Scientist: The target is a bacterial DUF4325 domain-containing protein.

Target sequence: MKIVIKDTFSKDYITREAGEKLRNMIIQSNEVLTIDFSNTKIASTSFFDEAFAKLSDEKIQKKWKDFICIININELDKKLLIQITKNRNVDLF

Starting minibinder: SAKMAKELAEKLAEKALNKRDYVKDRIAEKDHYALDDLADAFQQKLSDVYDKIKENEGEDEGELEELAEELKKHFADFLKELEEFAKKHINN

Folding the sequences together gives this model.
């Protein structure tokens, strides 16, 4: 299954609400999710915190790197995401 | 070089996140969104300069040096704003 961030959330893709919705899609999925960051510039710790870092708070614990495939993320956003998720013990890479 | 300027930007992004986390752990939950907004404003400015550095990878070192100084200025401004935020909110 593939989620294109800009198609799914339009112009509001860096909001906390968008992050929460994405997290809920991740939790509810029974298959690998490919999350496509094409044409985005996130630069938002708020979005990454809500979407990915808060996976550490979920009762369902998975090896998230086996279920989340992130593509087309720019270099700086990737480093922010890695750091935010590492600080919460959520391993995506 | 462009490589050095990009590495500076990445290092400052990491430092800013660490400093945000330090303050976030010491303030009330009701103040977390305001702190995150302050940190996100910095990350957006940093990302804008990072894009300019990438656009100028083969360009004049003078321009790359100006972009590196812009990064440092944004970070200094962020540190000042974060310090004021911390003084106001850690004791409340």
């Amino acid at each position: 299954m593939k989620i294109v961030i800009k198609d799914t959330f339009s112009k509001d893709y860096i909001t906390r609400e968008a992050g929460e919705k994405l997290r809920n899609m991740i939790i509810q999925s029974n298959e690998v999710l490919t999350i496509d960051f094409s044409n985005t510039k996130i630069a938002s710790t708020s979005f990454f915190d809500e979407a990915f870092a808060k996976l550490s708070d979920e009762k369902i614990q998975k090896k998230w790197k086996d279920f989340i495939c992130i593509i087309n993320i720019n270099e700086l956003d990737k480093k922010l995401l890695i750091q935010i998720t590492k600080n919460r013990n959520v391993d995506l890479f | 070089s462009a490589k050095m300027a990009k590495e500076l930007a990445e290092k400052l992004a990491e430092k800013a996140l660490n400093k945000r986390d330090y303050v976030k752990d010491r303030i009330a939950e009701k103040d977390h969104y305001a702190l995150d907004d302050l940190a996100d404003a910095f990350q957006q400015k940093l990302s804008d300069v990072y894009d300019k550095i990438k656009e100028n990878e083969g360009e004049d070192e003078g321009e790359l040096e100006e972009l590196a100084e812009e990064l440092k200025k944004h970070f200094a401004d962020f540190l000042k704003e974060l310090e004021e935020f911390a003084k106001k909110h850690i004791n409340n």

All structures and outcomes discussed here are computed predictions, not laboratory measurements.

What does Ala13Met + Leu71Ala do for the binder?

Colleague: The modelled interaction gets stronger, and this variant becomes the incumbent. In binder helix 1, Ala13 only grazes target Leu76 and Leu80, whereas methionine rests against both and against Lys79. Binder Leu17 shifts from target Ile84 to Leu80, and hydrogen bonds to target Ser44 and Thr45 are lost. Position 71, in helix 3, makes no lasting target contact either way. Since the substitutions arrive together, neither can take the credit.

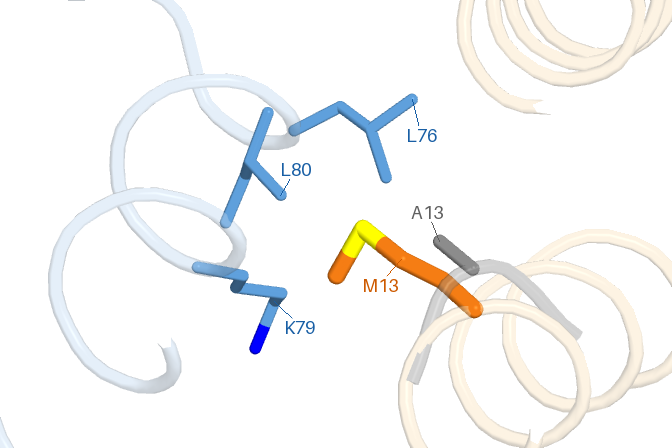
Ala13Met, with the old side chain in gray, the new one in orange, and target Leu76, Lys79 and Leu80 in blue. Dashes in these pictures mark polar contacts in a single prediction; the discussion ignores those that don't recur across predictions.

Scientist: With both carried forward, what about Ser47Val?

Colleague: The predicted interaction becomes much weaker. Ser47, in helix 2, lightly touches target Lys41, Ala43 and Leu76, and valine presses against them all. More contact does not help here, perhaps because the site suits a small polar group better than a branched hydrocarbon.

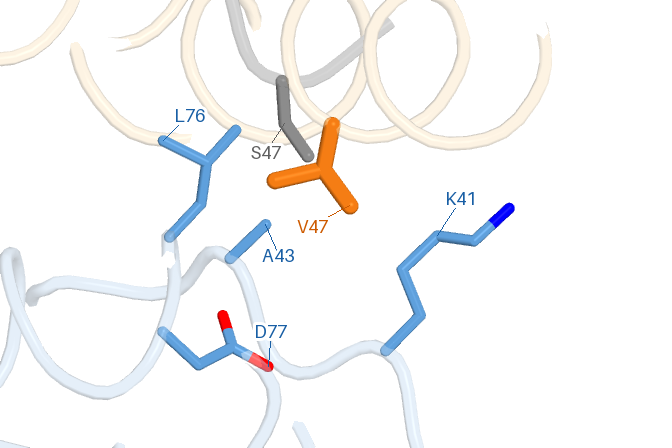
Ser47Val beside target Lys41, Ala43, Leu76 and Asp77.

Scientist: How does Tyr33Leu + Gln44Ser fare?

Colleague: It weakens the modelled interaction. In helix 2, Tyr33 lies against target Arg16, makes a backbone hydrogen bond with it, and also bonds to target Glu50. Leucine keeps only the packing. Binder position 44 skims target Ala43 with either side chain. The lost bonds may matter, but the substitutions are not separated.

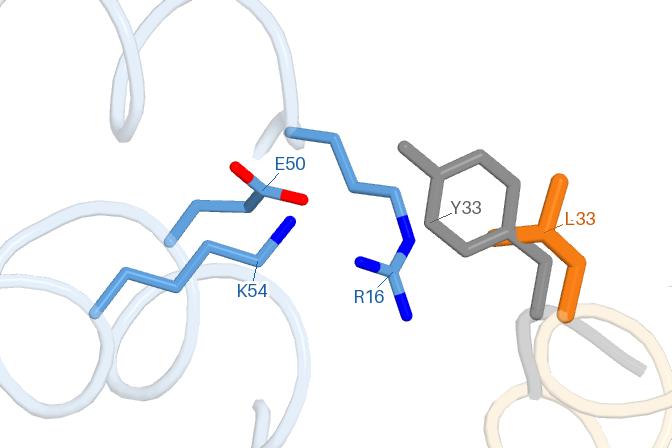
Tyr33Leu with target Arg16, Glu50 and Lys54.

Scientist: And Met13Ser + Asp36Ser?

Colleague: Predicted binding is about the same, so the incumbent stays. Ser13 gives up methionine's close fit against target Leu76, Lys79 and Leu80. In helix 2, Ser36 removes a negative charge that sits near the similarly charged target Asp49. Relieved repulsion might offset lost packing, or both changes might matter little.

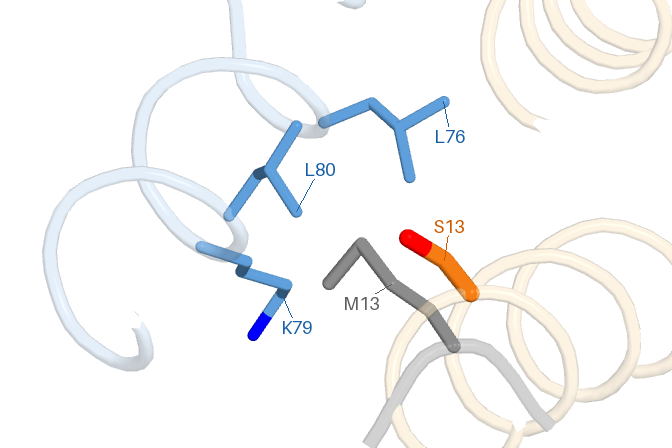
Met13Ser near target Leu76, Lys79 and Leu80.

Scientist: What happens with Tyr33Asp?

Colleague: The modelled interaction holds steady, and the substitution is not kept. Aspartate retains the packing and backbone hydrogen bond with target Arg16 and adds a salt bridge to it, while the bond to target Glu50 goes. The aromatic ring seems replaceable when the new residue engages that arginine well.

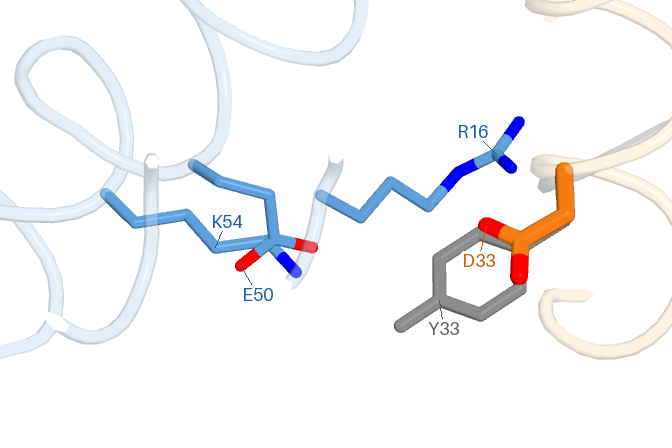
Tyr33Asp with target Arg16, Glu50 and Lys54.

Scientist: What does Ala39Val do?

Colleague: It strengthens the modelled interaction and joins the incumbent. This helix 2 position only brushes target Thr45 before and after, so its own contacts do not explain the gain. Elsewhere, binder Gln43 gains hydrogen bonds to target Thr45, including its backbone, and binder Leu17 regains target Ile84. Binder Asp40 loses its bond to the Thr45 side chain, and Met13 its packing against target Lys79. Valine may act indirectly, adjusting how the helices settle.

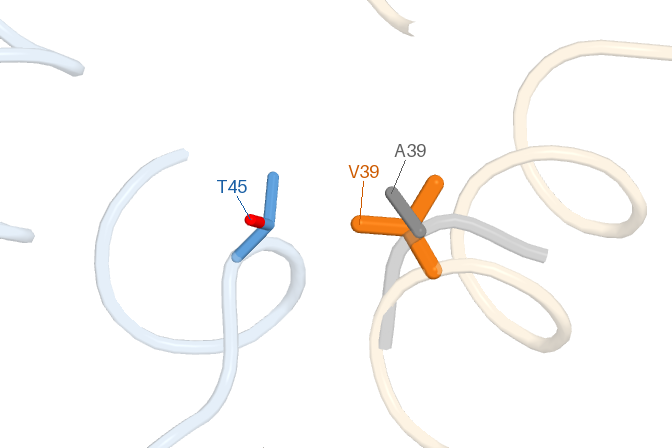
Ala39Val next to target Thr45.

Scientist: On that background, how about Asn18Asp?

Colleague: There is little change in predicted strength, and the incumbent stands. Either residue at this helix 1 position hydrogen bonds to target Gln83. Both can accept a bond from a glutamine amide, which may be all the site asks.

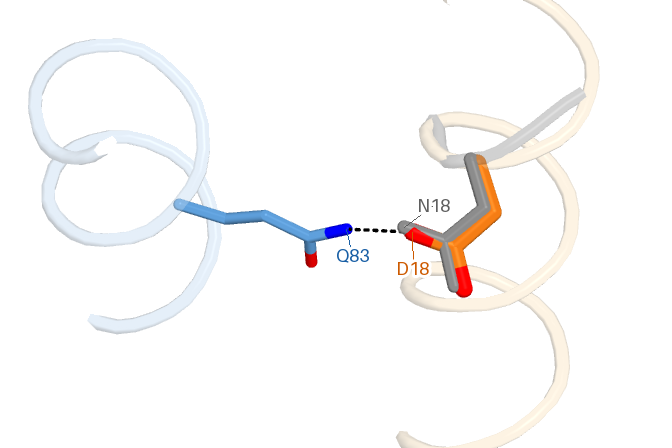
Asn18Asp next to target Gln83.

Scientist: What comes of Asp37Trp + Tyr50His?

Colleague: A much weaker modelled interaction. Both sit in helix 2. Asp37 forms a salt bridge with target Arg16, whereas tryptophan merely grazes target Ser46. His50 still leans on target Leu76 but lacks tyrosine's hydrogen bond to target Glu75. Binder Asp36 picks up the arginine, apparently without making up the difference. Either substitution could be responsible.

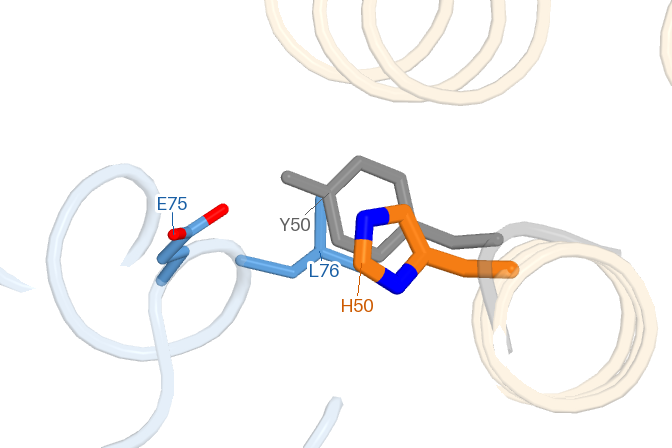
Tyr50His with target Glu75 and Leu76.

Scientist: And Glu14Asp?

Colleague: The computed interaction gets weaker. In helix 1, Glu14 makes a backbone hydrogen bond with target Gln83 and lies along that residue. Aspartate keeps the bond but loses the packing, and binder Leu17 slips off target Ile84. The charge is unchanged, so glutamate's extra length is the likely advantage.

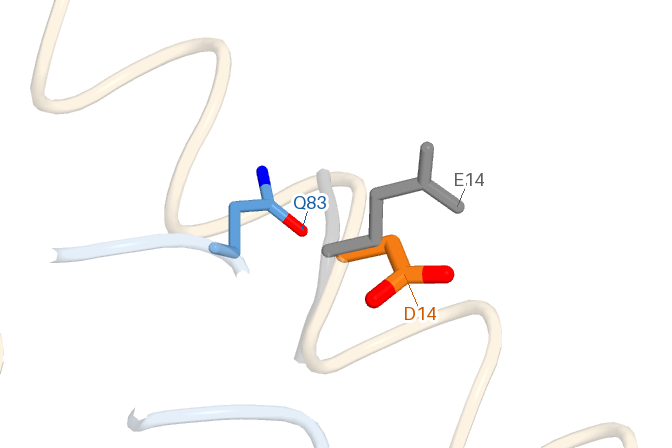
Glu14Asp beside target Gln83.

Scientist: How does Tyr33Asp + Leu79Glu compare?

Colleague: It is about level with the incumbent in predicted binding, and is not adopted. Asp33 again exchanges the bond to target Glu50 for a salt bridge with target Arg16. Binder position 79, in helix 3, has no persistent target contact as either residue. Binder Asp21 loses its hydrogen bond to target Asn87, with no evident net cost.

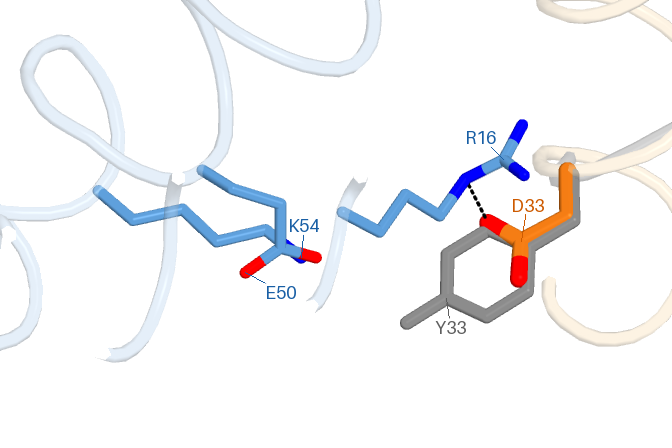
Tyr33Asp among target Arg16, Glu50 and Lys54.

Scientist: What about Arg20Gln?

Colleague: Modelled binding weakens sharply. In the incumbent, Arg20 of helix 1 only skims target Thr45 and Asp49, while glutamine nestles against Thr45 and hydrogen bonds to it. Those contacts do not explain the drop. Possibly arginine's long, positive side chain matters near the acidic Asp49. Binder Tyr33 also loses its backbone bond with target Arg16.

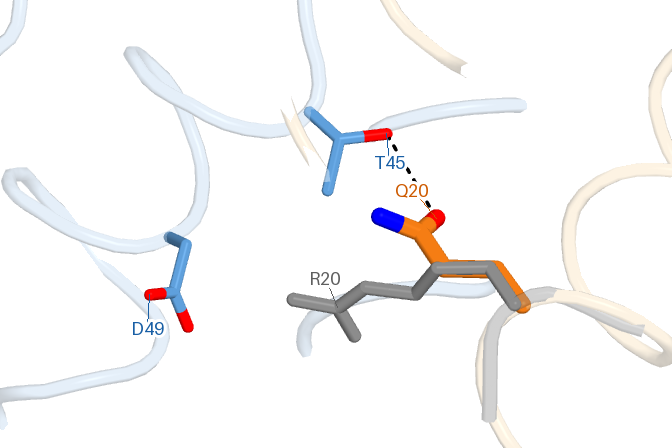
Arg20Gln with target Thr45 and Asp49.

Scientist: What is the result of Asp37Lys + Val39Ile?

Colleague: The predicted interaction is far weaker. Lys37 loses the salt bridge to target Arg16 and finds no stable partner, and binder Tyr33's backbone bond with that arginine goes too. Ile39, like valine, only brushes target Thr45. Reversing the charge beside an arginine is the likelier cause, though it is not isolated.

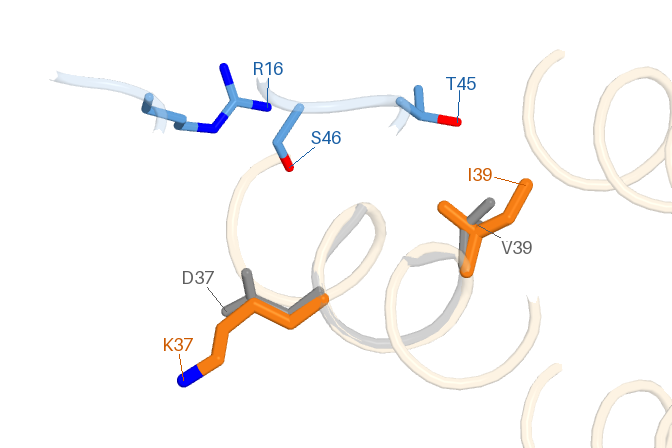
Asp37Lys + Val39Ile with target Arg16, Thr45 and Ser46.

Scientist: And Met13Ala?

Colleague: It leaves the modelled interaction essentially unchanged, so the incumbent keeps methionine. Alanine loses the close contact with target Leu76, and binder Gln44 loses its bonds to the target backbone, while binder Arg20 gains a salt bridge to target Asp49. Methionine appears dispensable in this background, a caution against crediting it with the earlier gain.

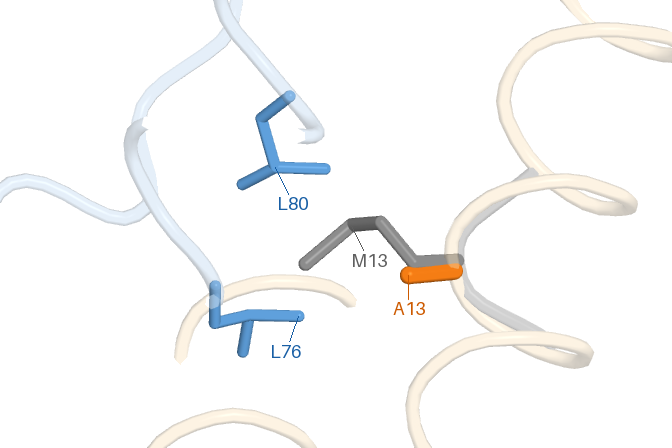
Met13Ala near target Leu76 and Leu80.

Scientist: How does Arg20Lys turn out?

Colleague: Much weaker, in the prediction. Lysine keeps the charge but has no sustained target contact. Target Arg16 also loses its salt bridge with binder Asp37 and its backbone bond with binder Tyr33, pairing with binder Asp36 instead. Charge alone seems insufficient at position 20. Arginine's reach and broad guanidinium group may help organize this polar region.

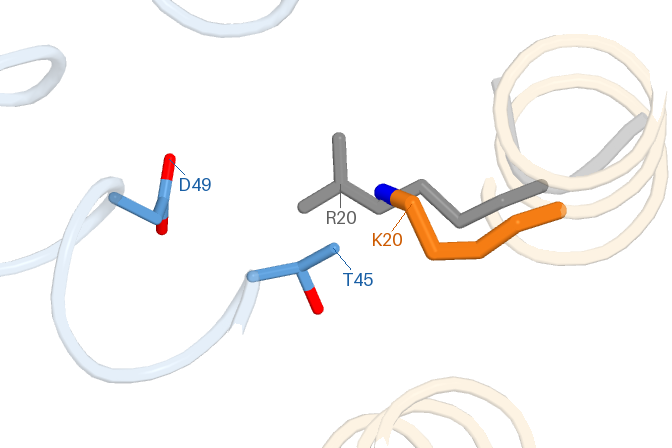
Arg20Lys with target Thr45 and Asp49.

Scientist: What does Tyr50Met do?

Colleague: It greatly weakens the modelled interaction. Methionine preserves contact with target Leu76 but cannot replace the hydroxyl's hydrogen bond to target Glu75. Histidine loses the same bond, which suggests that this site needs tyrosine's combination of a packing surface and a well-placed polar tip.

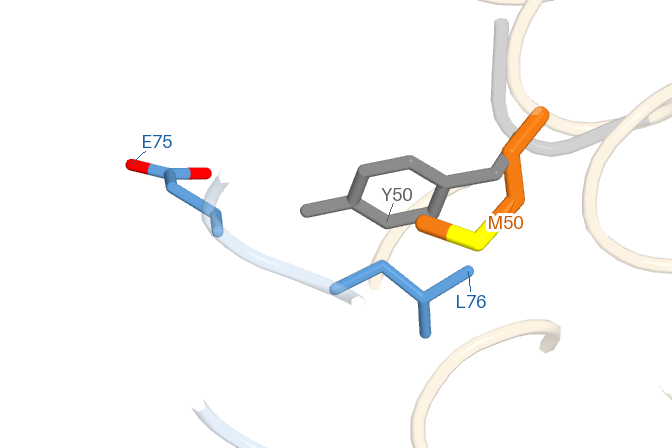
Tyr50Met beside target Glu75 and Leu76.

Scientist: What about Lys24Phe + Asp40Trp?

Colleague: Predicted binding falls a long way. Asp40, in helix 2, hydrogen bonds to target Ser44 and Ser46 and to the backbone of Thr45 and Ser46. A carboxylate suits this start of a target helix, where backbone NH groups are typically exposed. Tryptophan trades those bonds for packing against target Ile14, Ile42, Ala43 and Ser44. In helix 1, position 24 swaps a light touch on target Asp49 for one on Arg16. Losing the aspartate's network is a plausible cause, but phenylalanine may contribute.

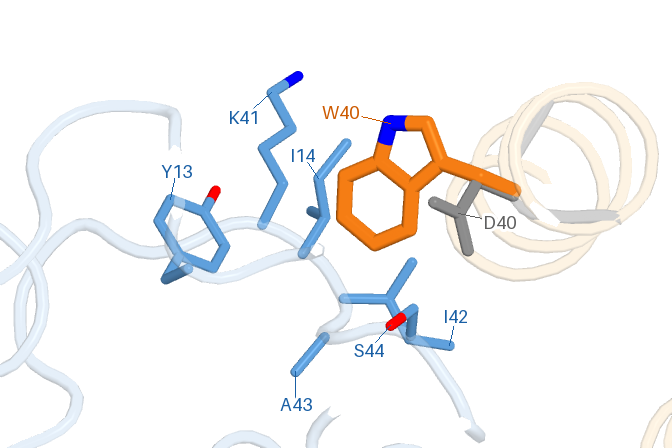
Asp40Trp, with the old binder laid onto the new pose, near target Ile14, Ile42, Ala43 and Ser44.

Scientist: How does Arg20Gln + Gln43Asn fare?

Colleague: The modelled interaction is weaker than the incumbent's. Gln20 again bonds to target Thr45. In helix 2, the shorter Asn43 loses glutamine's hydrogen bonds to Thr45 and its snug fit against target Ala43 and Leu80. Yet the drop is smaller than with Arg20Gln alone, so asparagine cannot simply be blamed. The contacts do not clearly explain that difference.

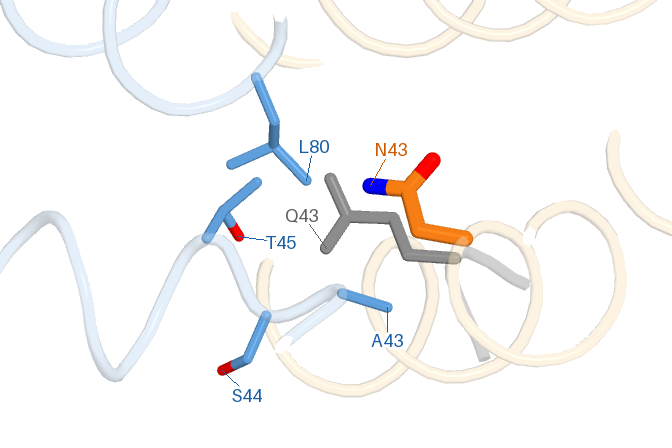
Gln43Asn with target Ala43, Ser44, Thr45 and Leu80.

Scientist: And Asp36Glu + Asp37Glu?

Colleague: The computed interaction gets far weaker. In the incumbent, Asp36 lies near target Asp49 and Asp37 pairs with target Arg16. The variant cannot be placed reliably on the target, so its contacts are unknown. With both charges preserved, added length at one or both positions may be the problem.

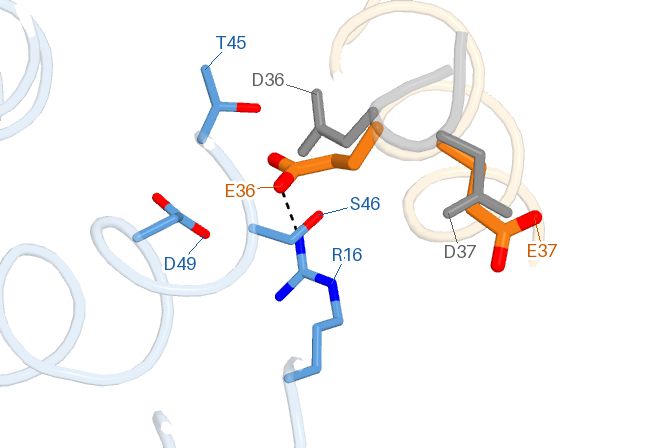
Asp36Glu + Asp37Glu with target Arg16, Thr45, Ser46 and Asp49.

Scientist: Which design comes out best overall?

Colleague: The incumbent carrying Ala13Met + Ala39Val + Leu71Ala. Its modelled interaction is much stronger than the starting design's, and its interface is predicted with confidence.

Final sequence: SAKMAKELAEKLMEKALNKRDYVKDRIAEKDHYALDDLVDAFQQKLSDVYDKIKENEGEDEGELEELAEEAKKHFADFLKELEEFAKKHINN

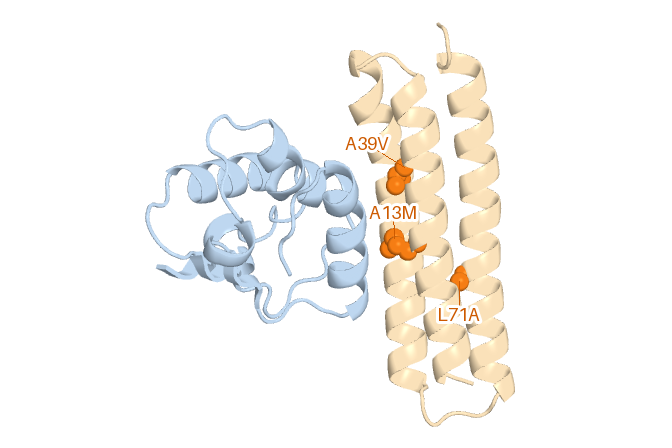
The final complex, with the target in pale blue, the binder in pale orange, and the side chains that differ from the start as orange spheres.

Scientist: So what does this target want from a binder?

Colleague: The predictions favor precisely placed polar groups along binder helix 2: aspartate at 37 for target Arg16, aspartate at 40 for target Ser44 through Ser46, and tyrosine at 50 for target Glu75 and Leu76. The case for the aspartates rests on paired substitutions. Valine is preferred over alanine at 39, with binder Gln43 bonding to target Thr45, and serine over valine at 47. Binder Asp48 and Asp51 form salt bridges with target Lys41, though no variant tests them.

On helix 1, the predictions favor arginine specifically at 20 and glutamate's length at 14, with Leu17 lying against target Leu80, Gln83 and Ile84. There is more freedom at binder position 13, which accepts alanine or methionine, at 18, which accepts asparagine or aspartate, and at 33, which accepts tyrosine or aspartate.

They argue against trading salt bridges and hydrogen bonds for bulk, putting positive charge opposite target Arg16, and assuming that side chains of the same charge are interchangeable.